A binder for this site on the bacterial large ribosomal subunit protein bL21 faces a problem of mixed chemistry. The site is made mostly of strands, on which leucine, valine and tyrosine side chains lie beside glutamine, lysine and arginine. Covering the nonpolar groups also takes water away from their polar neighbours, which then need new partners.

Target sequence: MAYAVFKTGGKQYRVQAGDQIDVEKLVADVDSEISFDEVLLVNDGSTTKVGAPVVEGATVKAKVVDQFRGKKGIAFKFKRRKGYHKTKGYRRHLTKLEIVSVA

Starting design, a 90-residue minibinder: NEELFDRMEREFMRFVRERMGVGERRLDYYYDLFLDSMIALMAAIEANPDATERDLVRALRRKFPARHERLIRFSARTFLRILRELRAAQ

Modelled complex:
Amino acid sequence: MAYAVFKTGGKQYRVQAGDQIDVEKLVADVDSEISFDEVLLVNDGSTTKVGAPVVEGATVKAKVVDQFRGKKGIAFKFKRRKGYHKTKGYRRHLTKLEIVSVA
Amino acid sequence: NEELFDRMEREFMRFVRERMGVGERRLDYYYDLFLDSMIALMAAIEANPDATERDLVRALRRKFPARHERLIRFSARTFLRILRELRAAQ
Repeated sequence: MAYAVFKTGGKQYRVQAGDQIDVEKLVADVDSEISFDEVLLVNDGSTTKVGAPVVEGATVKAKVVDQFRGKKGIAFKFKRRKGYHKTKGYRRHLTKLEIVSVA
Repeated sequence: NEELFDRMEREFMRFVRERMGVGERRLDYYYDLFLDSMIALMAAIEANPDATERDLVRALRRKFPARHERLIRFSARTFLRILRELRAAQ
């Protein structure tokens, strides 16, 4: 299955279509679609293209699922980490995305 | 391929947690470092499919400070081992 690594909000995310991830807050309405062009690596199921620093022409498309203040990031990325982080005293502003396509 | 990425993630993050003793608050930092490492390692293999462990260590040293030397060597060795295992299985 195809996957990509893209960068947004100073952080990197490995994603496949159908994934839900929590990213640093983006200004967008729930149900809107966003395209990310800062794609650092793409694998189409067989061939890997690595950016220098970005893969030209590659895009990650995502739908905004929720705008919230954070504690839910870890449940949706079971492959990336077992724990989740908590910040006592301040809750980060996050955007939940559903990955529509990588390519 | 996806199997290489998954196996590396498990080995890298296990090393970080168990051998380096990294606590929960710093795991996000090391996960970003893992992704940077994979991009560098994949780029090195794409450029030279016969890259040696030393070639991979050199590629990672360009991106990371010397304090991560132990993690750099682990990552290069483990990546190459997993890659060879996957190639042999085909």

The starting design meets the target with two helices. Helix 1 lies against target Tyr3, Val5, Arg14 and Gln16, while helix 2 runs past target Gln12, Tyr13, Leu40, Leu41, Thr48 and Val50. Each variant makes one substitution in the template, meaning the best design so far, and is compared with it. All structures and binding changes are computed rather than measured, and come from a prediction of each variant's interface.

## Variant 1: Asn1 to Leu

Changing binder Asn1 to Leu gives a far poorer predicted binder, so the starting design remains the template. Asn1, in the loop that opens the chain, only grazes target Tyr3 and Asn43. With leucine there, the binder cannot be placed on the target with confidence. Such faint original contacts do not explain so large a drop.

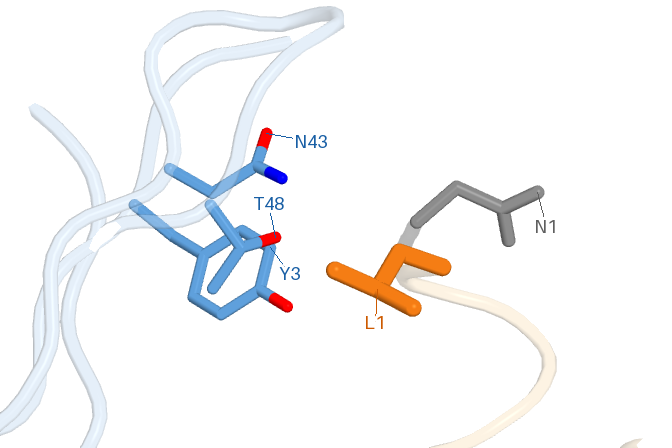
Binder Asn1 to Leu, with the old side chain in gray, the new one in orange, and target Tyr3, Asn43 and Thr48 in blue. Dashes in these pictures mark polar contacts in a single prediction; only those that persist from model to model count as bonds in the text.

## Variant 2: Glu46 to Asn

The substitution of Glu46 to Asn, in binder helix 2, scores above the template and is carried forward. Glutamate only brushes target Thr48 and Val50, whereas asparagine hydrogen bonds to the backbone of Thr48. A shorter, neutral amide that can both donate and accept hydrogen bonds may suit this strand better. Binder Asp28 also gains a salt bridge to target Arg92, so the benefit need not be entirely local.

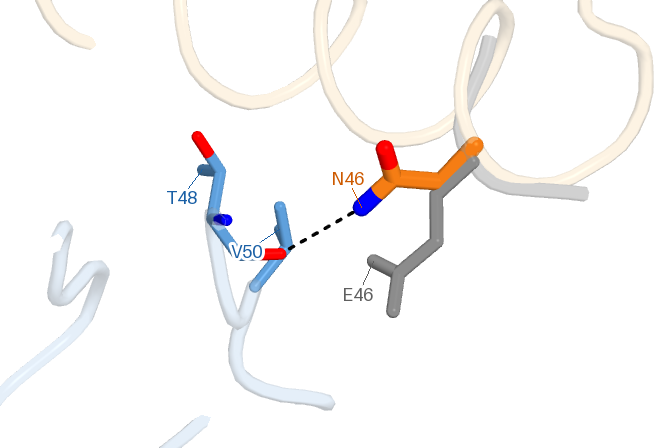
Binder Glu46 to Asn, beside target Thr48 and Val50.

## Variant 3: Asp36 to His

With Asp36 to His in helix 2, the design is expected to be a weaker binder, and the template stands. Histidine hydrogen bonds to target Gln12, as aspartate does, and also rests against it. However, binder Asp32 loses its bond to the Gln12 backbone, and binder Leu35 loses contact with target Val5. The larger ring seems to fit at its neighbours' expense.

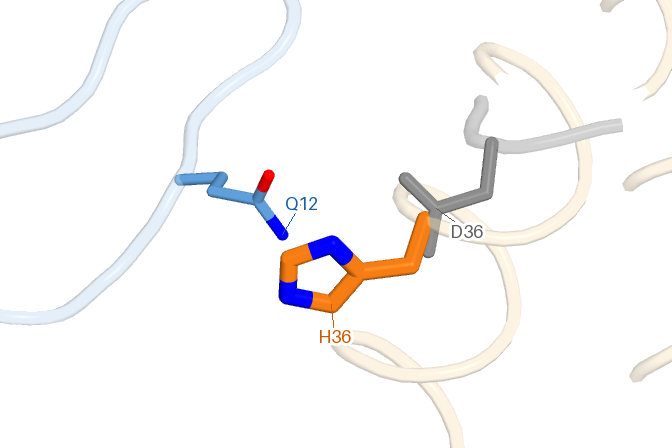
Binder Asp36 to His, with target Gln12.

## Variant 4: Asp36 to Thr

At the same position, Asp36 to Thr yields a better predicted binder, which becomes the template. The hydrogen bond to target Gln12 persists, while binder Asp28 loses a salt bridge to target Lys11. No new contact accounts for the gain. One possibility is that a small, neutral hydroxyl serves Gln12 while being easier to remove from water than a carboxylate.

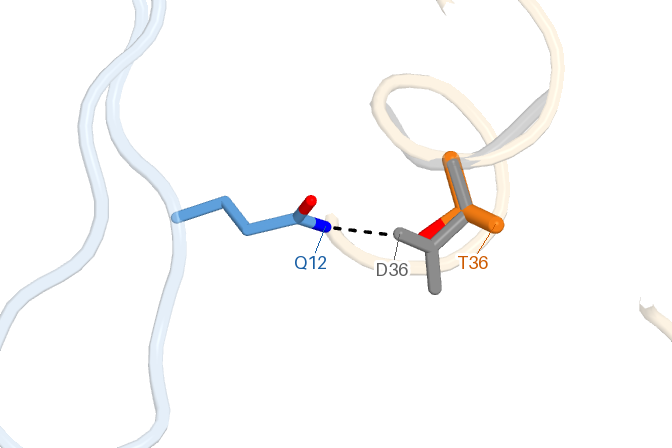
Binder Asp36 to Thr, with target Gln12.

## Variant 5: Asp6 to Gln

In binder helix 1, Asp6 to Gln scores below the template and is set aside. Aspartate forms a salt bridge with target Arg14, but neutral glutamine finds no lasting partner. Binder Glu9 also loses its bridge to Arg14, and binder Glu2 comes away from target Tyr3. The charge at position 6 therefore appears to steady a wider set of contacts.

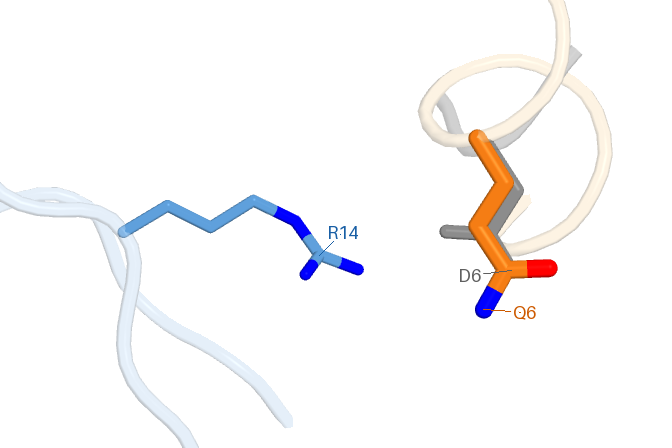
Binder Asp6 to Gln, with target Arg14.

## Variant 6: Asn1 to Met

Taking binder Asn1 to Met produces a poorer predicted binder, so asparagine stays. Asn1 now skims target Tyr3, Asn43, Gly45 and Ser46, and methionine makes similarly slight contact with Tyr3, Asn43 and Thr48. The contacts again offer little explanation, although both nonpolar replacements at this terminus fare worse than asparagine.

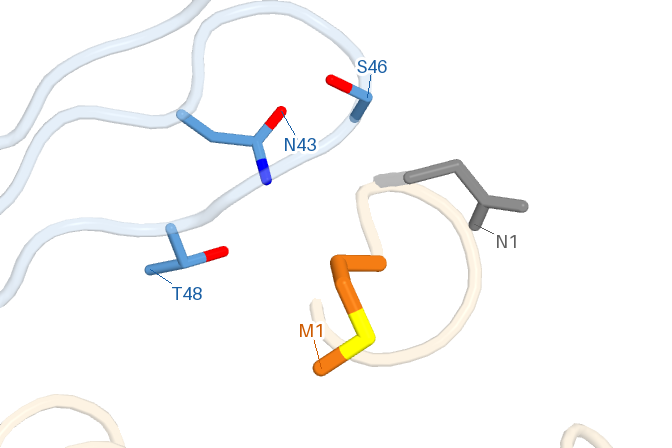
Binder Asn1 to Met, with the old binder laid onto the new pose near target Asn43, Ser46 and Thr48.

## Variant 7: Ala51 to Pro

The variant carrying Ala51 to Pro is expected to be a stronger binder and takes over as the template. Position 51 lies in a binder loop after helix 2, and neither residue keeps in contact with the target, so contacts do not explain the result. Proline restricts backbone rotation and might help hold the loop in a useful shape.

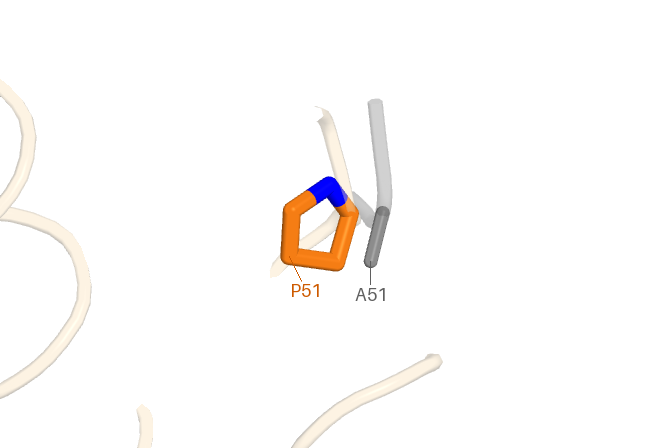
Binder Ala51 to Pro, with no target residue near enough to be drawn.

## Variant 8: Glu2 to Met

Changing Glu2 to Met in binder helix 1 leaves predicted binding about the same, and the template is retained. Glutamate lies against target Tyr3, forms a salt bridge with Arg14 and hydrogen bonds to Gln16. Methionine gives up both polar links and rests against Tyr3 and Gln16. Either the packing compensates, or those links contribute little.

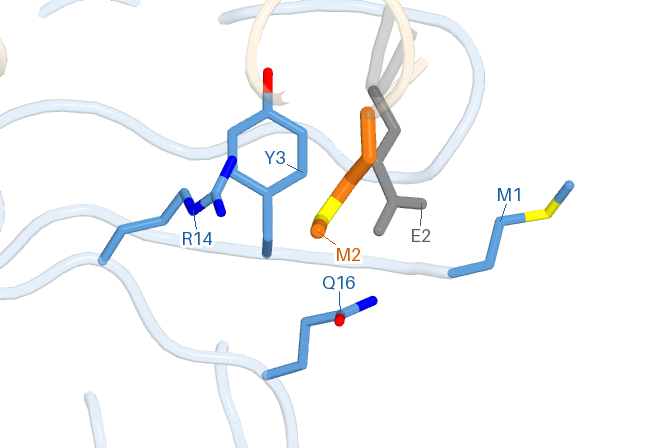
Binder Glu2 to Met, among target Met1, Tyr3, Arg14 and Gln16.

## Variant 9: Leu35 to Gln

Leu35 to Gln, in binder helix 2, scores far below the template and is dropped. Leucine nestles against target Val5, Gln12 and Tyr13. Glutamine keeps only the Gln12 contact, and binder Asp32 loses its bond to the Gln12 backbone. Because leucine and glutamine are broadly similar in size, the result suggests that nonpolar character and shape matter here.

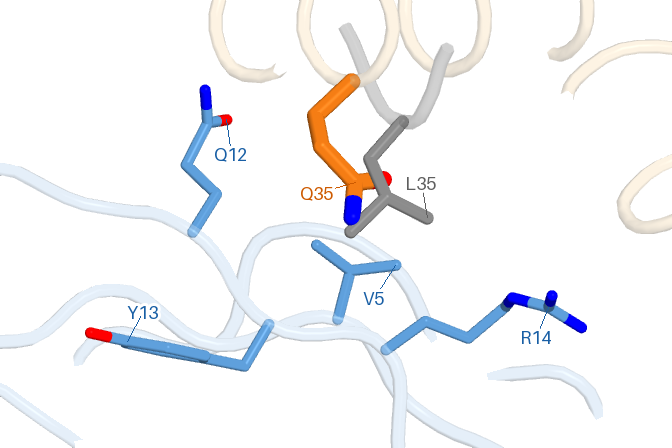
Binder Leu35 to Gln, with target Val5, Gln12, Tyr13 and Arg14.

## Variant 10: Arg25 to Phe

With Arg25 to Phe in binder helix 2, the variant scores about level with the template and is not adopted. Arginine makes glancing contact with target Ile74, and phenylalanine does the same with Gly73. Since exchanging a positive charge for an aromatic ring matters so little, this position is probably peripheral.

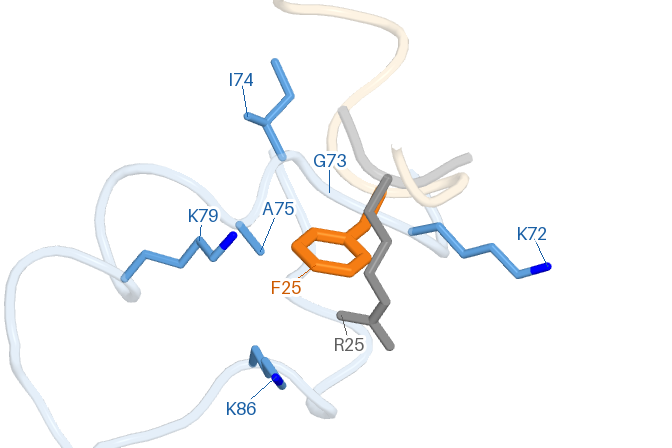
Binder Arg25 to Phe, near target residues including Lys72, Gly73, Ile74 and Ala75.

## Variant 11: Phe5 to Asp

A far poorer predicted binder results from Phe5 to Asp in helix 1, so phenylalanine is kept. Its ring covers target Tyr3, Val5 and Arg14. Aspartate still meets Tyr3 and Arg14, and even adds a salt bridge to the arginine, but the Val5 contact disappears and binder Glu2 no longer rests on Tyr3. An extra charge pair apparently cannot replace a broad nonpolar surface.

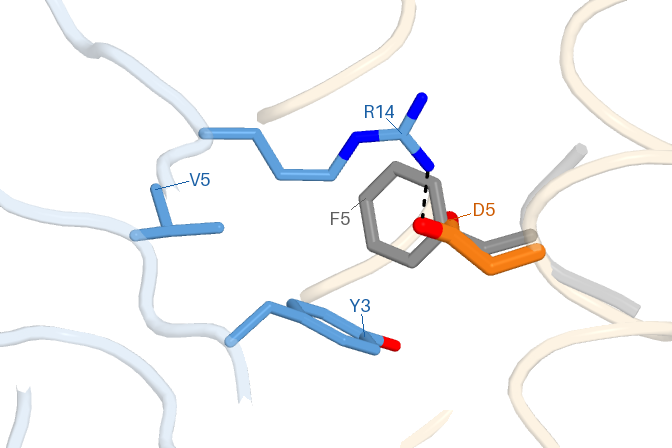
Binder Phe5 to Asp, with target Tyr3, Val5 and Arg14.

## Variant 12: Asn46 to Leu

Asn46 to Leu, in binder helix 2, makes no clear difference to predicted binding, and asparagine remains in the template. The hydrogen bond to the backbone of target Thr48 gives way to nonpolar contact with target Val50. This position seems to offer two comparable options, each using a different feature of the strand.

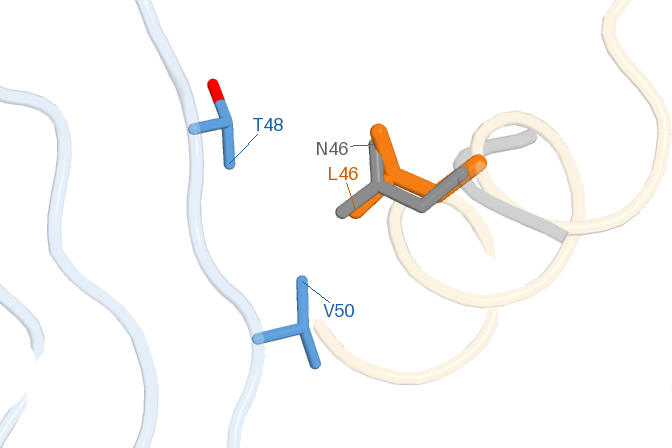
Binder Asn46 to Leu, beside target Thr48 and Val50.

## Variant 13: Thr36 to Ile

The design with Thr36 to Ile in helix 2 is expected to be a much weaker binder and is discarded. Isoleucine branches as threonine does but has no hydroxyl, and the hydrogen bond to target Gln12 dwindles to a faint touch. Binder Asp32 also loses both of its hydrogen bonds with Gln12. A polar group at position 36 probably supports this whole arrangement.

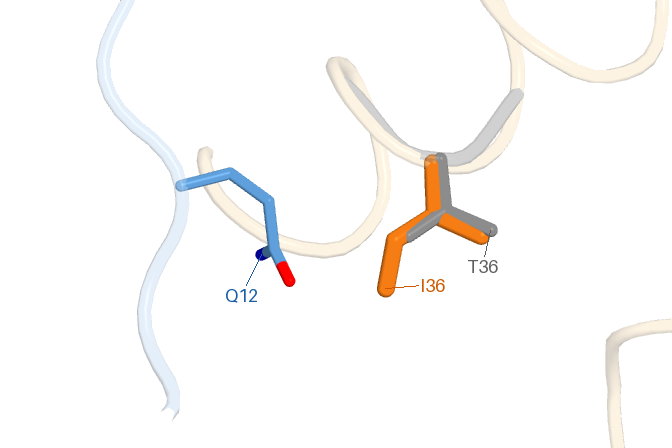
Binder Thr36 to Ile, with target Gln12.

## Variant 14: Thr36 to Tyr

Changing binder Thr36 to Tyr scores far below the template, which keeps its threonine. Tyrosine hydrogen bonds to target Lys7 and leans against Gln12 without bonding to it. Its hydroxyl presumably sits too far out to replace that of threonine. Together with histidine, which keeps the bond yet fares worse than aspartate, this suggests that small size matters alongside polarity.

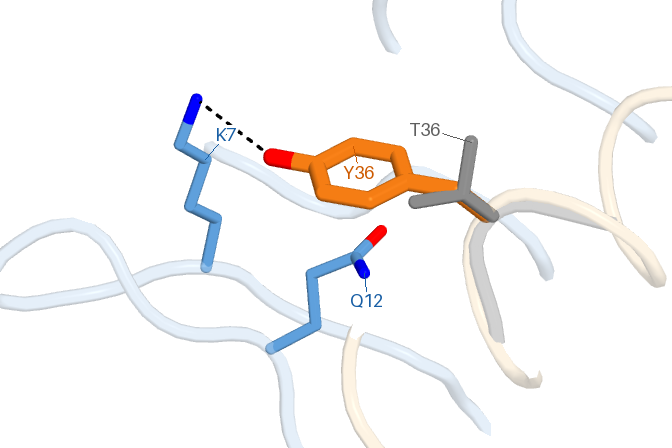
Binder Thr36 to Tyr, with target Lys7 and Gln12.

## Variant 15: Asp32 to Ser

Asp32 to Ser, in helix 2, makes a poorer predicted binder and is not kept. Binder Asp32 holds target Gln12 reciprocally: its backbone bonds to Gln12, and its side chain bonds to the Gln12 backbone. Serine preserves only the bond made by the binder's backbone, perhaps because its side chain is too short to span the gap.

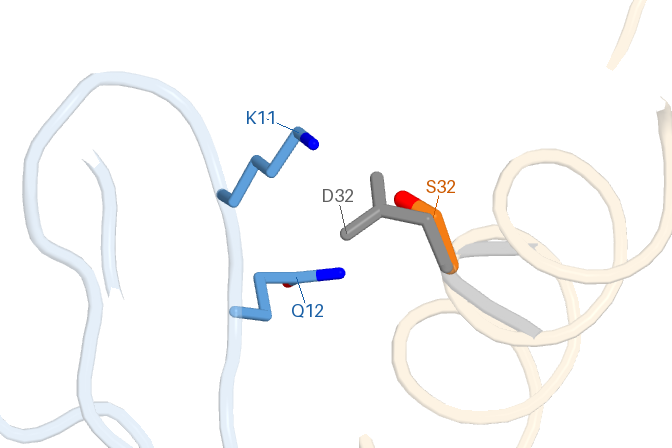
Binder Asp32 to Ser, with target Lys11 and Gln12.

## Variant 16: Glu2 to Leu

In binder helix 1, Glu2 to Leu scores on a par with the template, which is unchanged. Leucine stays against target Tyr3 but lacks glutamate's links to Arg14 and Gln16. As with methionine, these seem dispensable, possibly because binder Asp6 and Glu9 already supply the arginine with acidic partners.

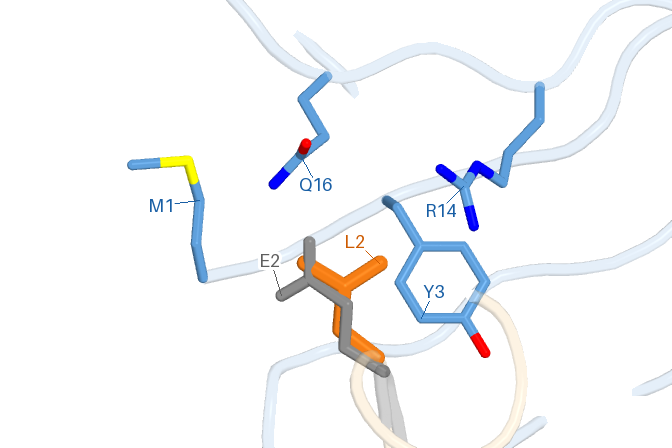
Binder Glu2 to Leu, among target Met1, Tyr3, Arg14 and Gln16.

## Variant 17: Leu35 to Gly

With Leu35 to Gly in helix 2, the variant is expected to be a far weaker binder, and leucine stays. Glycine removes the side chain that meets target Val5, Gln12 and Tyr13, and the predicted complex is too uncertain for its contacts to be read. Lost packing is a plausible cause, as with glutamine, and glycine may also destabilize the helix.

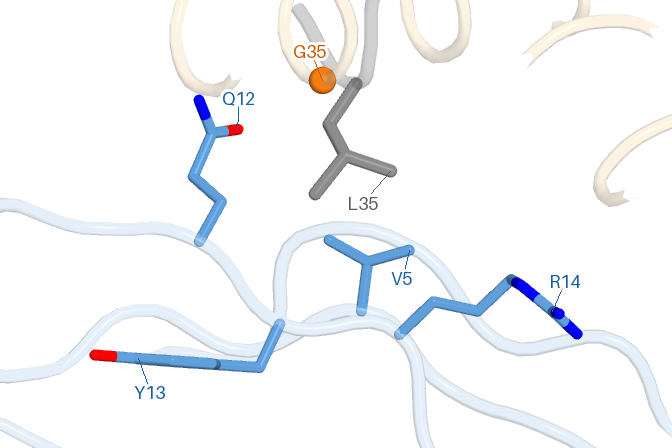
Binder Leu35 to Gly, with target Val5, Gln12, Tyr13 and Arg14.

## Variant 18: Asp32 to Tyr

The substitution of Asp32 to Tyr, in binder helix 2, scores below the template and is left behind. The ring lies against target Lys11 and Gln12, and the bond from the binder's backbone survives. As with serine, however, the bond to the Gln12 backbone is gone, and the added packing does not seem to make up for it.

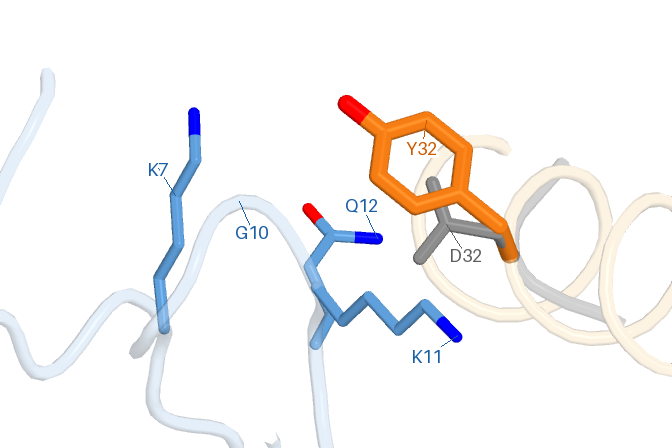
Binder Asp32 to Tyr, with target Lys7, Gly10, Lys11 and Gln12.

## The final design and what the target favors

The best design overall combines Asp36 to Thr, Glu46 to Asn and Ala51 to Pro. It is a far better predicted binder than the starting design, and its interface is modelled with confidence.

Final sequence: NEELFDRMEREFMRFVRERMGVGERRLDYYYDLFLTSMIALMAAINANPDPTERDLVRALRRKFPARHERLIRFSARTFLRILRELRAAQ

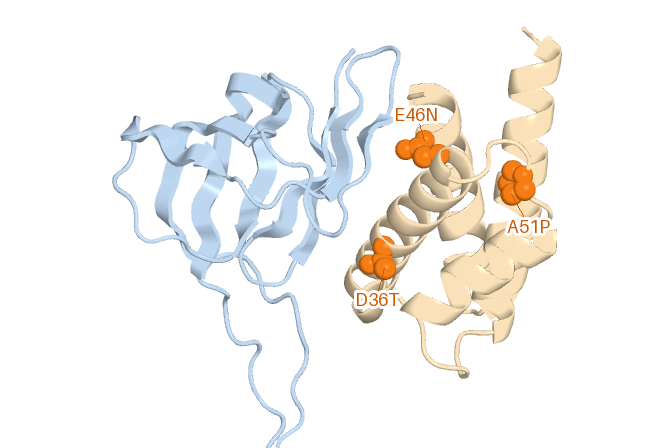
The whole final complex, with the target in pale blue, the binder in pale orange, and side chains that differ from the start as orange spheres.

The predictions favor large nonpolar side chains at binder positions 5 and 35, where phenylalanine and leucine together cover target Tyr3, Val5 and Tyr13. Binder Ile39, Met42 and Ala43 extend the packing across target Leu40, Leu41, Thr48 and Val50, though no variant tests them.

The favored polar contacts centre on target Gln12 and Arg14. Gln12 is best served by aspartate at binder position 32 and a small, neutral hydrogen-bonding residue, threonine, at 36. Arg14 favors an acid at binder position 6, alongside Glu9. Binder position 46 accepts asparagine or leucine, and positions 2 and 25 tolerate the replacements tried. Proline at 51 is favored without a lasting target contact.

The predictions argue against leucine or methionine at binder position 1, a bulky or nonpolar residue at 36, and giving up the aspartates at 6 and 32. They also weigh strongly against stripping nonpolar surface from positions 5 and 35, even when a new salt bridge comes in exchange.